Mutating a helical minibinder against a DUF6869 protein

The target, a DUF6869 domain-containing protein from Hyphomicrobium: MVRSNDQRPERSAKPRSGSGAPADPQCRLPAEAWDGVCCGACPDHDWWDDDEVAASPPFCFGTSRALDPAHLARTYALGYKGGIKGNEERAWASRCVFAMVYDHPVAALEIIRMAIAYSETDWQVTLIGCGELESLLGRHDRKIIGAVEQMARESPKFRECLANVWRHGMPDDVWDRVLAASGRKPTA

The starting binder, 64 residues long: MSEEEREREKERLRRFLQELRNILAEIAEAAEDDEEGREDLKEDYREVKYLLYRVYRRLIRLDR

Modelled complex:
């Protein structure tokens, strides 16, 4: 007669709470996809002073250190936190992503996906959206739009980030797909 | 352009790049604290970002 030993509710204590919450995003690209990725952190580019190089591992061609995508993405997601001082400490990451947007769009998109997942505030997500995600789409439009659509279907946080992307250099068909993927209505 | 002129121009562009990155940091920090002004500050952020890309592209060309 006592039947209260129901095994408690199995819960879904937080089924939708922060579905973009800080689960560790695993890099989806194999190690060889990063071969030859240049982040501008090597002496051959002459863009860094010695203090900046010492503060971050080199990621360029021919260095003894492999690129660590998670470290890069996490550092990039922190962005400008702390203002100018934070920028000085983390500039290597934004510079690296910036260079990757230019020449390595598939790798850059993966870093951006991971950085969105690491972001802790809506402002960090917003900055990635109007920052390098927008630039990537403007430069490589058709090459990456399919992957962007898939990432937006999988991740509400990615979709929210995408909603901060304005049209910059995109052809009409790519822009329409960006609007749809982010849940925004097409302009008439 | 002589090698000395090229190195001088690269140094000017590196300094300008750092100034632009500092401006981005100031805009991002201001927008974090000012929810009402965020949309206008996002526009400013974009404008400086695209100028940064132009300076970066010019620097890369000189670095080859």
């Amino acid at each position: 007669m006592v039947r209260s030993n129901d095994q408690r509710p199995e819960r879904s204590a937080k089924p939708r709470s922060g579905s973009g919450a800080p689960a560790d995003p695993q890099c989806r690209l194999p190690a060889e996809a990063w071969d030859g990725v240049c982040c501008g952190a090597c002496p051959d580019h002459d863009w860094w002073d010695d203090d900046e190089v010492a503060a971050s591992p080199p990621f360029c061609f021919g260095t003894s250190r492999a690129l660590d995508p998670a470290h890069l993405a996490r550092t990039y997601a922190l962005g400008y936190k702390g203002g100018i001082k934070g920028n000085e400490e983390r500039a290597w990451a934004s510079r690296c992503v910036f260079a990757m947007v230019y020449d390595h769009p598939v790798a850059a998109l993966e870093i951006i996906r991971m950085a969105i997942a690491y972001s802790e505030t809506d402002w960090q997500v917003t900055l990635i959206g109007c920052g390098e995600l927008e630039s990537l789409l403007g430069r490589h439009d058709r090459k990456i739009i399919g992957a962007v659509e898939q990432m937006a279907r999988e991740s509400p946080k990615f979709r929210e980030c995408l909603a901060n992307v304005w049209r910059h250099g995109m052809p009409d068909d790519v822009w329409d797909r960006v609007l749809a993927a982010s849940g925004r209505k097409p302009t008439a | 352009m002589s090698e000395e002129e090229r190195e001088r121009e690269k140094e000017r562009l590196r300094r300008f790049l750092q100034e632009l990155r500092n401006i981005l940091a100031e805009i991002a920090e201001a927008a974090e604290d000012d929810e009402e002004g965020r949309e206008d500050l996002k526009e400013d952020y974009r404008e400086v970002k695209y100028l940064l890309y132009r300076v970066y592209r010019r620097l890369i060309r000189l670095d080859r």

The binder lays two helices across the target. The first passes target Asp46, Trp47, Tyr80, Ile84 and Asn87. The second runs from target Trp123 past Cys130 and Glu134 to Phe98 and Tyr102. All structures and binding effects here, however plausible, are computed rather than measured. Each step mutates the template, meaning the best design so far, and is compared with it.

1. In the binder, Tyr45 rests on target Tyr80, Leu127 and Cys130, while Asp63 only grazes target His45, Asp46 and Trp47. What is the verdict on Tyr45Val/Asp63Val: tighter, looser or the same? Far looser, by prediction, with no reliable placement on the target. Valine probably cannot fill the ring's space, and both new valines are poor helix formers.

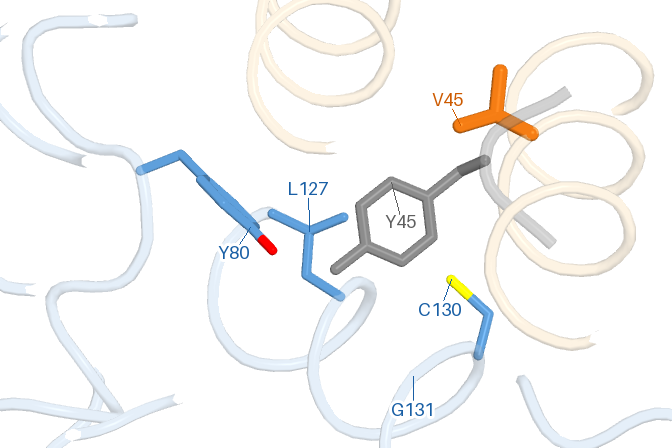
Tyr45Val overlaid on the template's pose near target Tyr80, Leu127 and Cys130, with the old side chain gray, the new one orange and the target's residues blue. The close-ups each come from a single predicted structure, whose polar contacts are dashed; some don't hold up in repeat predictions, and the text doesn't count them.

2. Binder Glu26 touches target Ile84. Binder Arg46 lies against target Cys130 and Trp166, forms a salt bridge with Glu134 and hydrogen-bonds to the Asn164 backbone. Would Glu26Asp/Arg46Gln bind better or worse? Much worse, the prediction says, and no convincing complex emerges. Glutamine lacks arginine's charge and reach, a likely cause, though the shorter aspartate may contribute.

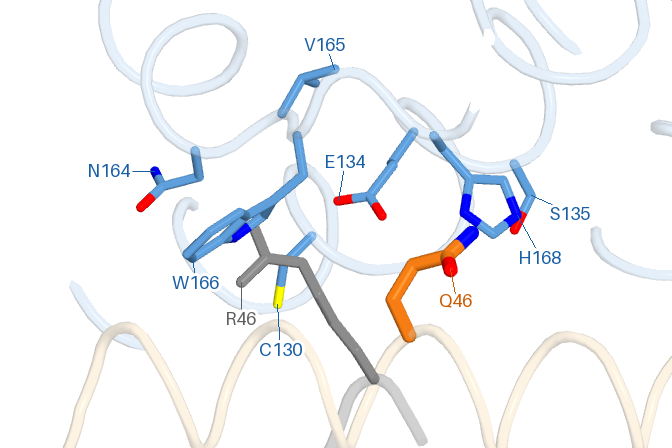
Arg46Gln near target Cys130, Glu134, Asn164 and Trp166.

3. Binder Arg21 lies against target Arg95, and binder Leu52 against target Phe98. Does Arg21Met/Leu52Gln push affinity up or down? Up, as modelled, and this becomes the template. Met21 meets target Trp48 and Tyr80, while Gln52 stays on Phe98. Binder Lys49 gains a salt bridge to target Glu132, though binder Asn22 loses its bond to target Asn87. Removing a positive charge beside Arg95 may help, but neither mutation is tested alone.

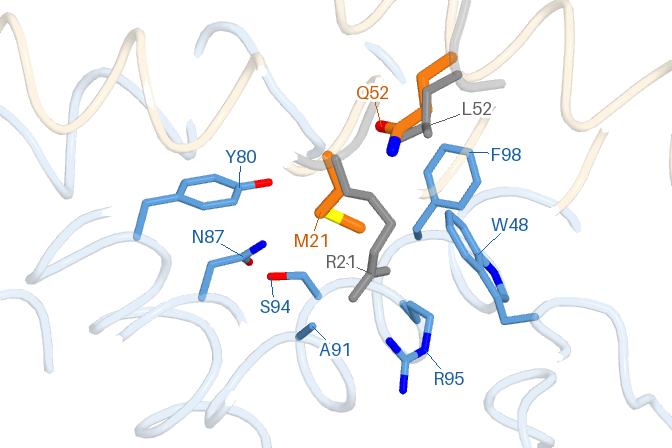
Arg21Met/Leu52Gln among target Trp48, Tyr80, Arg95 and Phe98.

4. Binder Met21 touches target Trp48 and Tyr80. Binder Tyr53 sits against target Phe98, Val101 and Ser135 and hydrogen-bonds to the Phe98 backbone. Does Met21Asn/Tyr53Phe gain or lose affinity? Neither, in the prediction, so the template stays. Asn21 hydrogen-bonds to target Asn87, and Phe53 contacts target Phe98, Tyr102 and Arg139. The hydroxyl at 53 seems dispensable, unless the new bond compensates.

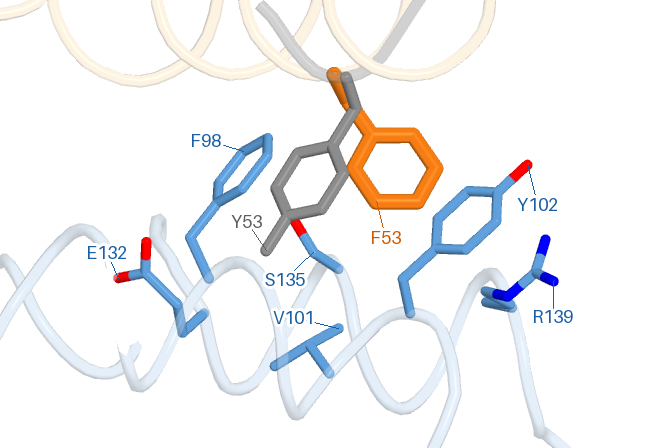
Tyr53Phe beside target Phe98, Val101, Tyr102 and Arg139.

5. Binder Leu17 leans on target Trp48, and binder Gln18 brushes target Trp48, Asp50 and Arg95. Does Leu17Pro/Gln18Leu improve binding? No, predicted binding falls sharply. Leu18 reaches target Glu52, but Pro17 holds no lasting contact. Proline has no backbone hydrogen to donate, so it probably disturbs the first helix as well as giving up Trp48.

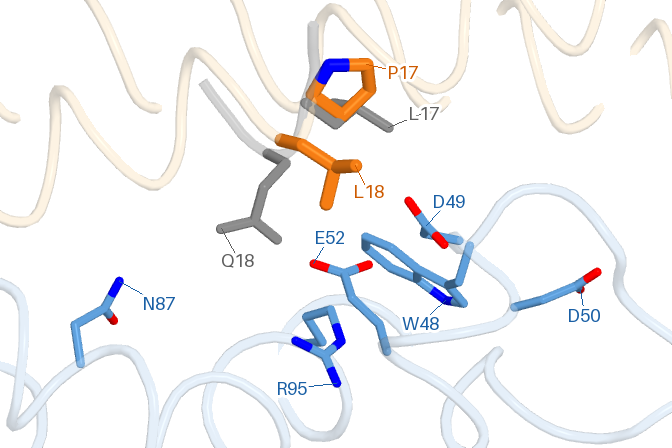
Leu17Pro/Gln18Leu near target Trp48, Asp50, Glu52 and Arg95.

6. Binder Lys10, initially paired with target Asp46, has no stable partner in this template. Binder Arg57 rests on target Tyr102. Would we regret ordering Lys10Leu/Arg57Ala? Probably not: predicted binding improves, and both mutations carry forward. Leu10 also has no stable partner, and Ala57 still touches Tyr102. These contacts do not explain the gain, though they suggest that 57 needs no long side chain.

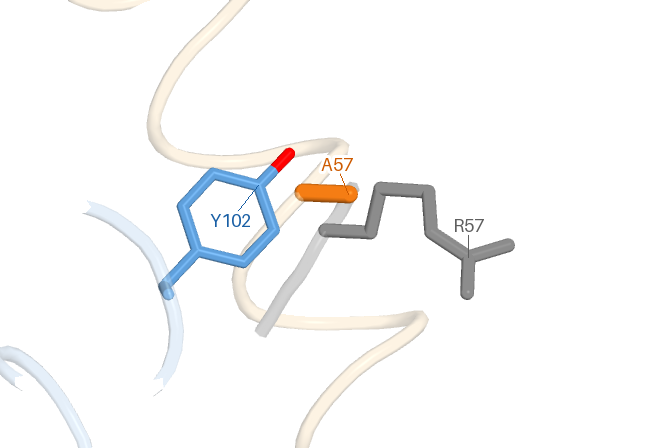
Arg57Ala beside target Tyr102.

7. Binder Tyr45 covers target Tyr80, Leu127 and Cys130, and binder Tyr53 lies by target Phe98, Val101 and Ser135. Is Tyr45Arg/Tyr53Leu tighter, looser or the same? Far looser in the computation, which finds no dependable binding position. Arginine brings charge to a largely nonpolar patch, and leucine lacks a ring's broad face. Either could be responsible.

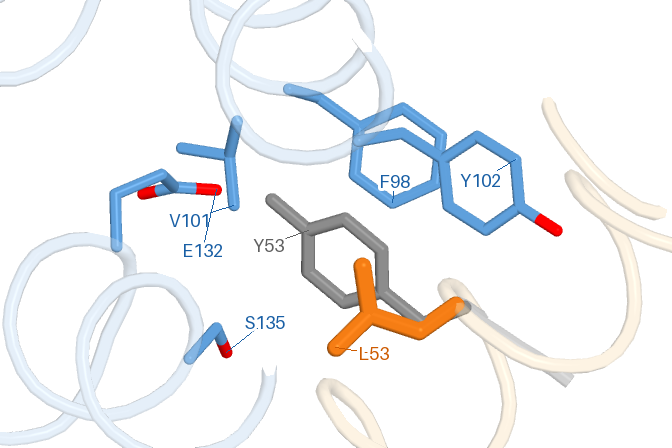
Tyr53Leu overlaid on the template's pose near target Phe98, Val101 and Ser135.

8. Binder Arg46 engages target Glu134, Asn164 and Trp166, while binder Tyr56 lies on target Phe98, Ala99 and Tyr102. Is Arg46Val/Tyr56Lys a better or worse binder to order? Much worse, by prediction, and its docking is uncertain. Valine cannot make the salt bridge, and lysine puts a charge among hydrophobic residues, so both are plausible culprits.

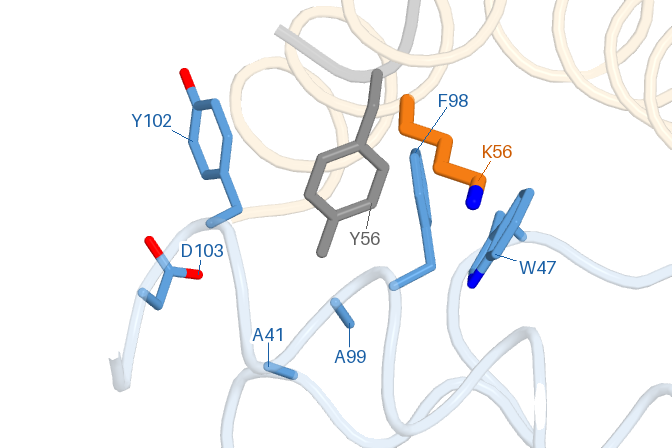
Tyr56Lys overlaid on the template's pose near target Trp47, Phe98, Ala99 and Tyr102.

9. Take the same binder pair, Arg46 by target Glu134 and Tyr56 by target Phe98. Does Arg46Tyr/Tyr56Val move affinity up or down? Steeply down, as computed, again without a trustworthy complex. Tyrosine offers bulk but no positive charge, and valine is nonpolar but small. Charge may matter at 46 and ring area at 56, though the paired mutations cannot separate these.

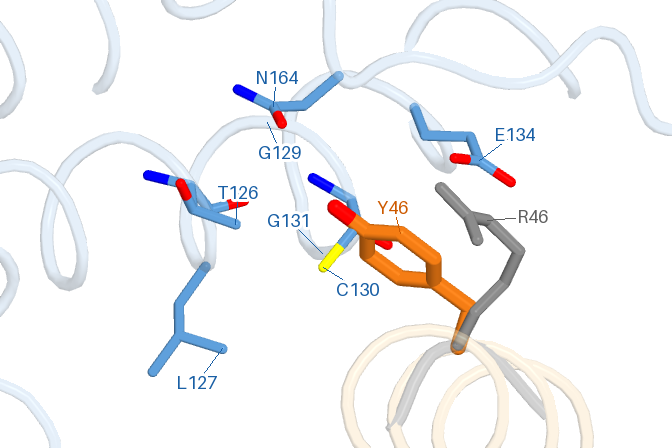
Arg46Tyr overlaid on the template's pose near target Cys130, Glu134 and Asn164.

10. Binder Tyr45 sits on target Tyr80, Leu127 and Cys130, and binder Tyr53 on target Phe98, Val101 and Ser135. Does Tyr45Leu/Tyr53Arg lose or gain affinity? It loses a great deal, in the model. Leu45 keeps only target Leu127. Arg53 stays by Phe98, bonds to Ser135 and forms a salt bridge with Glu134, which binder Arg46 no longer lies against. The new polar contacts apparently cannot repay the lost aromatic packing.

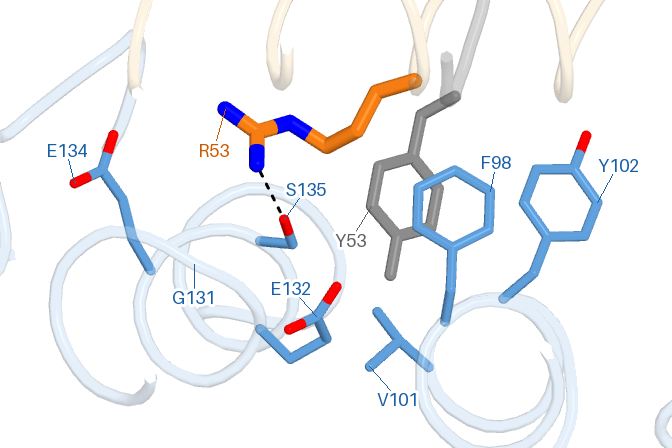
Tyr53Arg among target Phe98, Val101, Glu134 and Ser135.

11. Binder Arg14 rests on target Trp47 and hydrogen-bonds to the Asp46 backbone. Binder Lys42 touches target Thr126 and Cys130 and bonds to Asn164. Does Arg14Leu/Lys42Arg bind better? No, it is predicted to bind far worse, with no credible docking. Leucine's side chain cannot make the hydrogen bond, and arginine's wider tip may fit poorly where lysine sat.

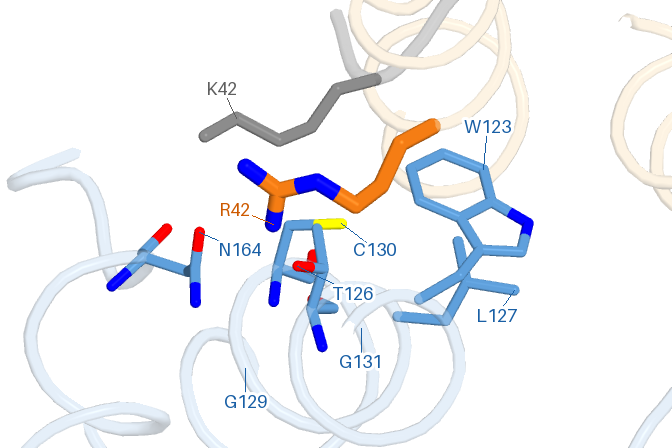
Lys42Arg overlaid on the template's pose near target Thr126, Cys130 and Asn164.

12. Binder Ala31 touches target Trp123, and binder Tyr56 lies on target Phe98, Ala99 and Tyr102. Is Ala31Gly/Tyr56Phe an order we would regret? Not by prediction: binding improves, and this becomes the template. Phe56 keeps the tyrosine's partners and adds target Trp47. Gly31 only skims Trp123, which binder Leu41 now reaches. A ring without a hydroxyl may suit this nonpolar patch, or glycine may let the helices settle differently.

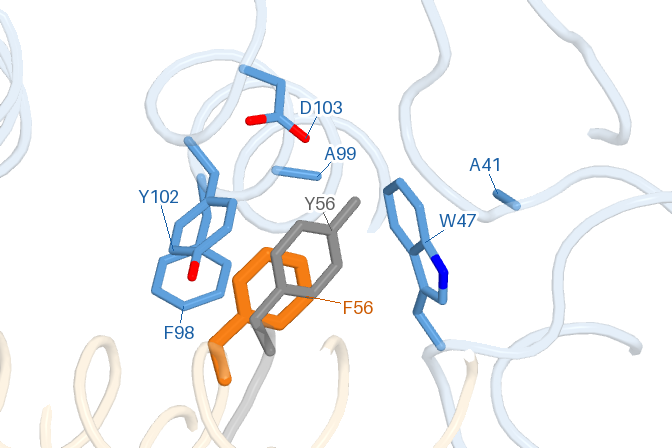
Tyr56Phe among target Trp47, Phe98, Ala99 and Tyr102.

13. Binder Tyr45 now covers target Tyr80, Leu127, Cys130 and Gly131, and binder Ile60 meets target Trp47 and Tyr102. Is Tyr45Phe/Ile60Met tighter, looser or the same? About the same, as modelled, so the template stands. Both new residues keep those partners. Set beside the valine, arginine and leucine variants, this suggests that the ring is what counts at 45.

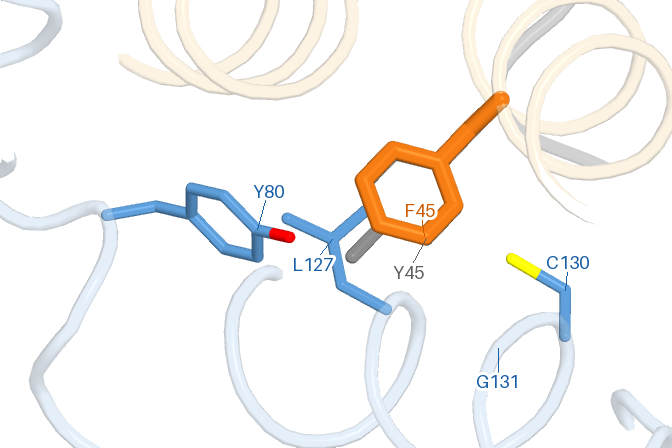
Tyr45Phe against target Tyr80, Leu127, Cys130 and Gly131.

14. Binder Tyr53 contacts target Phe98, Val101 and Ser135, and binder Leu59 rests on target Trp47. Would Tyr53Gln/Leu59Lys bind better or worse? Far worse, the computation says, and it cannot place the binder with assurance. Both mutations put polar groups where hydrophobic surfaces met, which probably weakens this end of the interface.

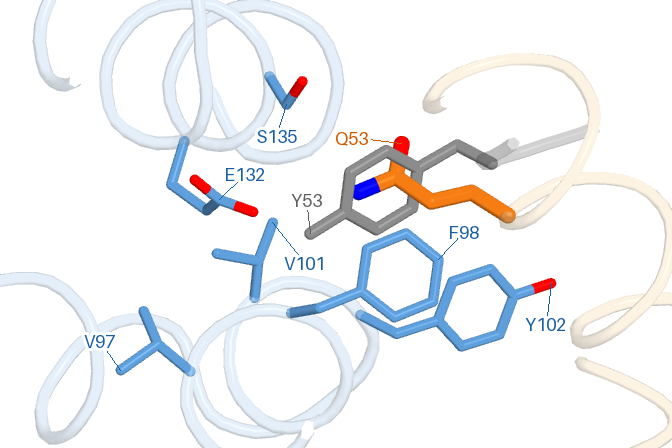
Tyr53Gln overlaid on the template's pose near target Phe98, Val101 and Ser135.

15. Binder Tyr50 hydrogen-bonds to target Glu134 and leans on His168, while binder Ile60 touches target Trp47 and Tyr102. Does Tyr50Arg/Ile60Met send affinity up or down? Neither way, the prediction suggests, and the template is unchanged. Arg50 lies against His168 and bonds to it instead of Glu134, while Met60 keeps isoleucine's partners. One hydrogen bond seems to substitute for another.

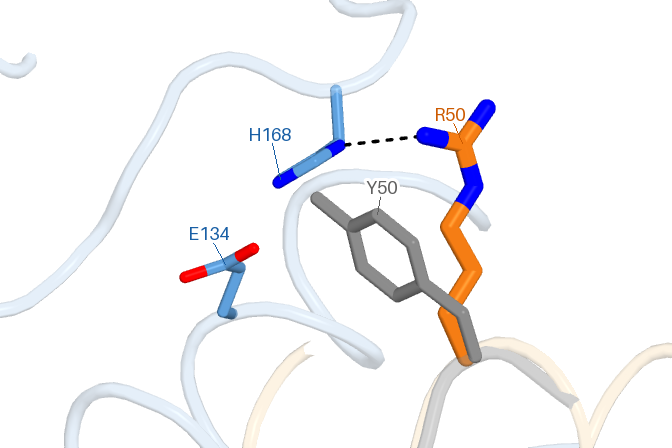
Tyr50Arg beside target Glu134 and His168.

16. Binder Ala25 nestles against target Tyr80, Ile84 and Asn87, and binder Tyr45 against target Tyr80, Leu127, Cys130 and Gly131. Does Ala25Glu/Tyr45Phe gain or lose affinity? Neither is predicted, so we keep the template. Phe45 again preserves the ring's contacts, while Glu25 only brushes target Gly86 and Asn87. The alanine's packing appears to be expendable.

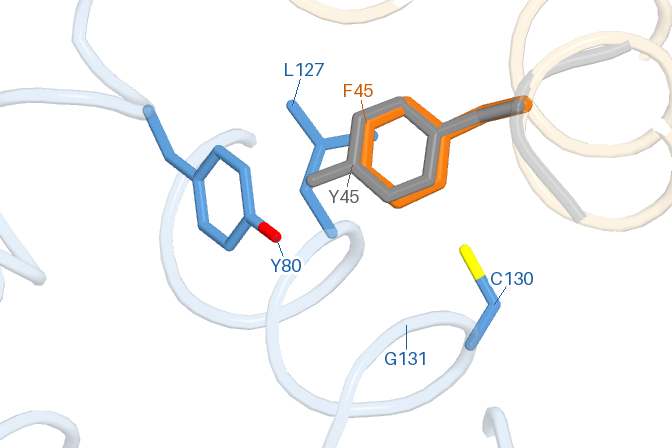
Tyr45Phe beside target Tyr80, Leu127, Cys130 and Gly131.

17. Binder Gly31 skims target Trp123, and binder Arg38 lies against it. Does Gly31Leu/Arg38Trp strengthen binding? No, modelled binding is much weaker. Leu31 hardly meets target Trp123 and Leu127, and Trp38 only grazes target Thr126. Binder Leu41 loses Trp123, and binder Glu32 trades its bond to the target's Gly82 backbone for contact with Trp123. The added bulk probably disrupts the fit here.

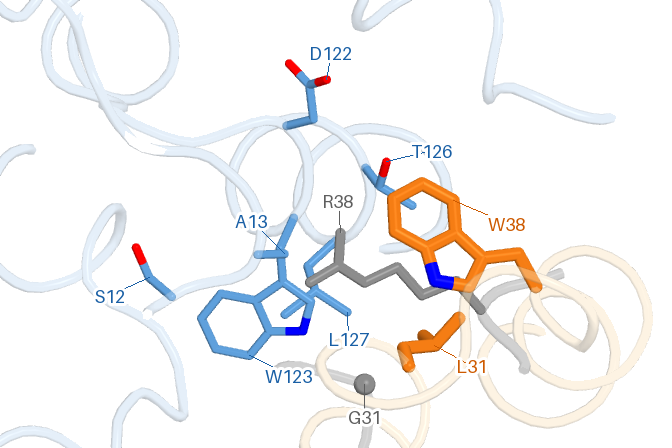
Gly31Leu/Arg38Trp near target Trp123, Thr126 and Leu127.

The best design comes from step 12 and carries Lys10Leu/Arg21Met/Ala31Gly/Leu52Gln/Tyr56Phe/Arg57Ala. It is predicted to bind far better than the starting binder, through a confidently modelled interface.

Its sequence: MSEEERERELERLRRFLQELMNILAEIAEAGEDDEEGREDLKEDYREVKYLQYRVFARLIRLDR

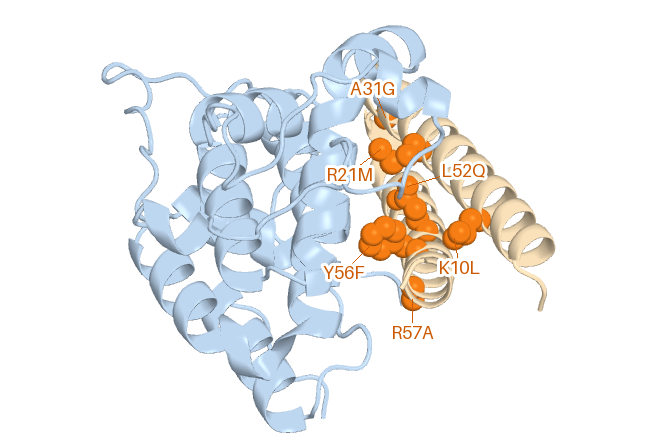
The whole final complex, with the target pale blue, the binder pale orange and side chains that differ from the start as orange spheres.

What does this target want? Since mutations always come in pairs, each preference is an inference. The predictions favor aromatic rings along the binder's second helix: tyrosine or phenylalanine at 45, over target Tyr80, Leu127 and Cys130, and at 53, by target Phe98, with phenylalanine at 56 among target Trp47, Phe98 and Tyr102. They also favor keeping binder Arg46 for target Glu134, binder Lys42 for target Asn164, and binder Arg14, Leu17 and Leu59 around target Trp47 and Trp48.

Binder position 21 appears to suit an uncharged residue, and 57 can be small. There is latitude for glutamate at 25, arginine at 50 and methionine at 60. The predictions argue against replacing the rings at 45, 53 and 56 with aliphatic or polar side chains, removing the charge at 46, putting proline inside the first helix, and crowding target Trp123 with bulky residues at binder positions 31 and 38.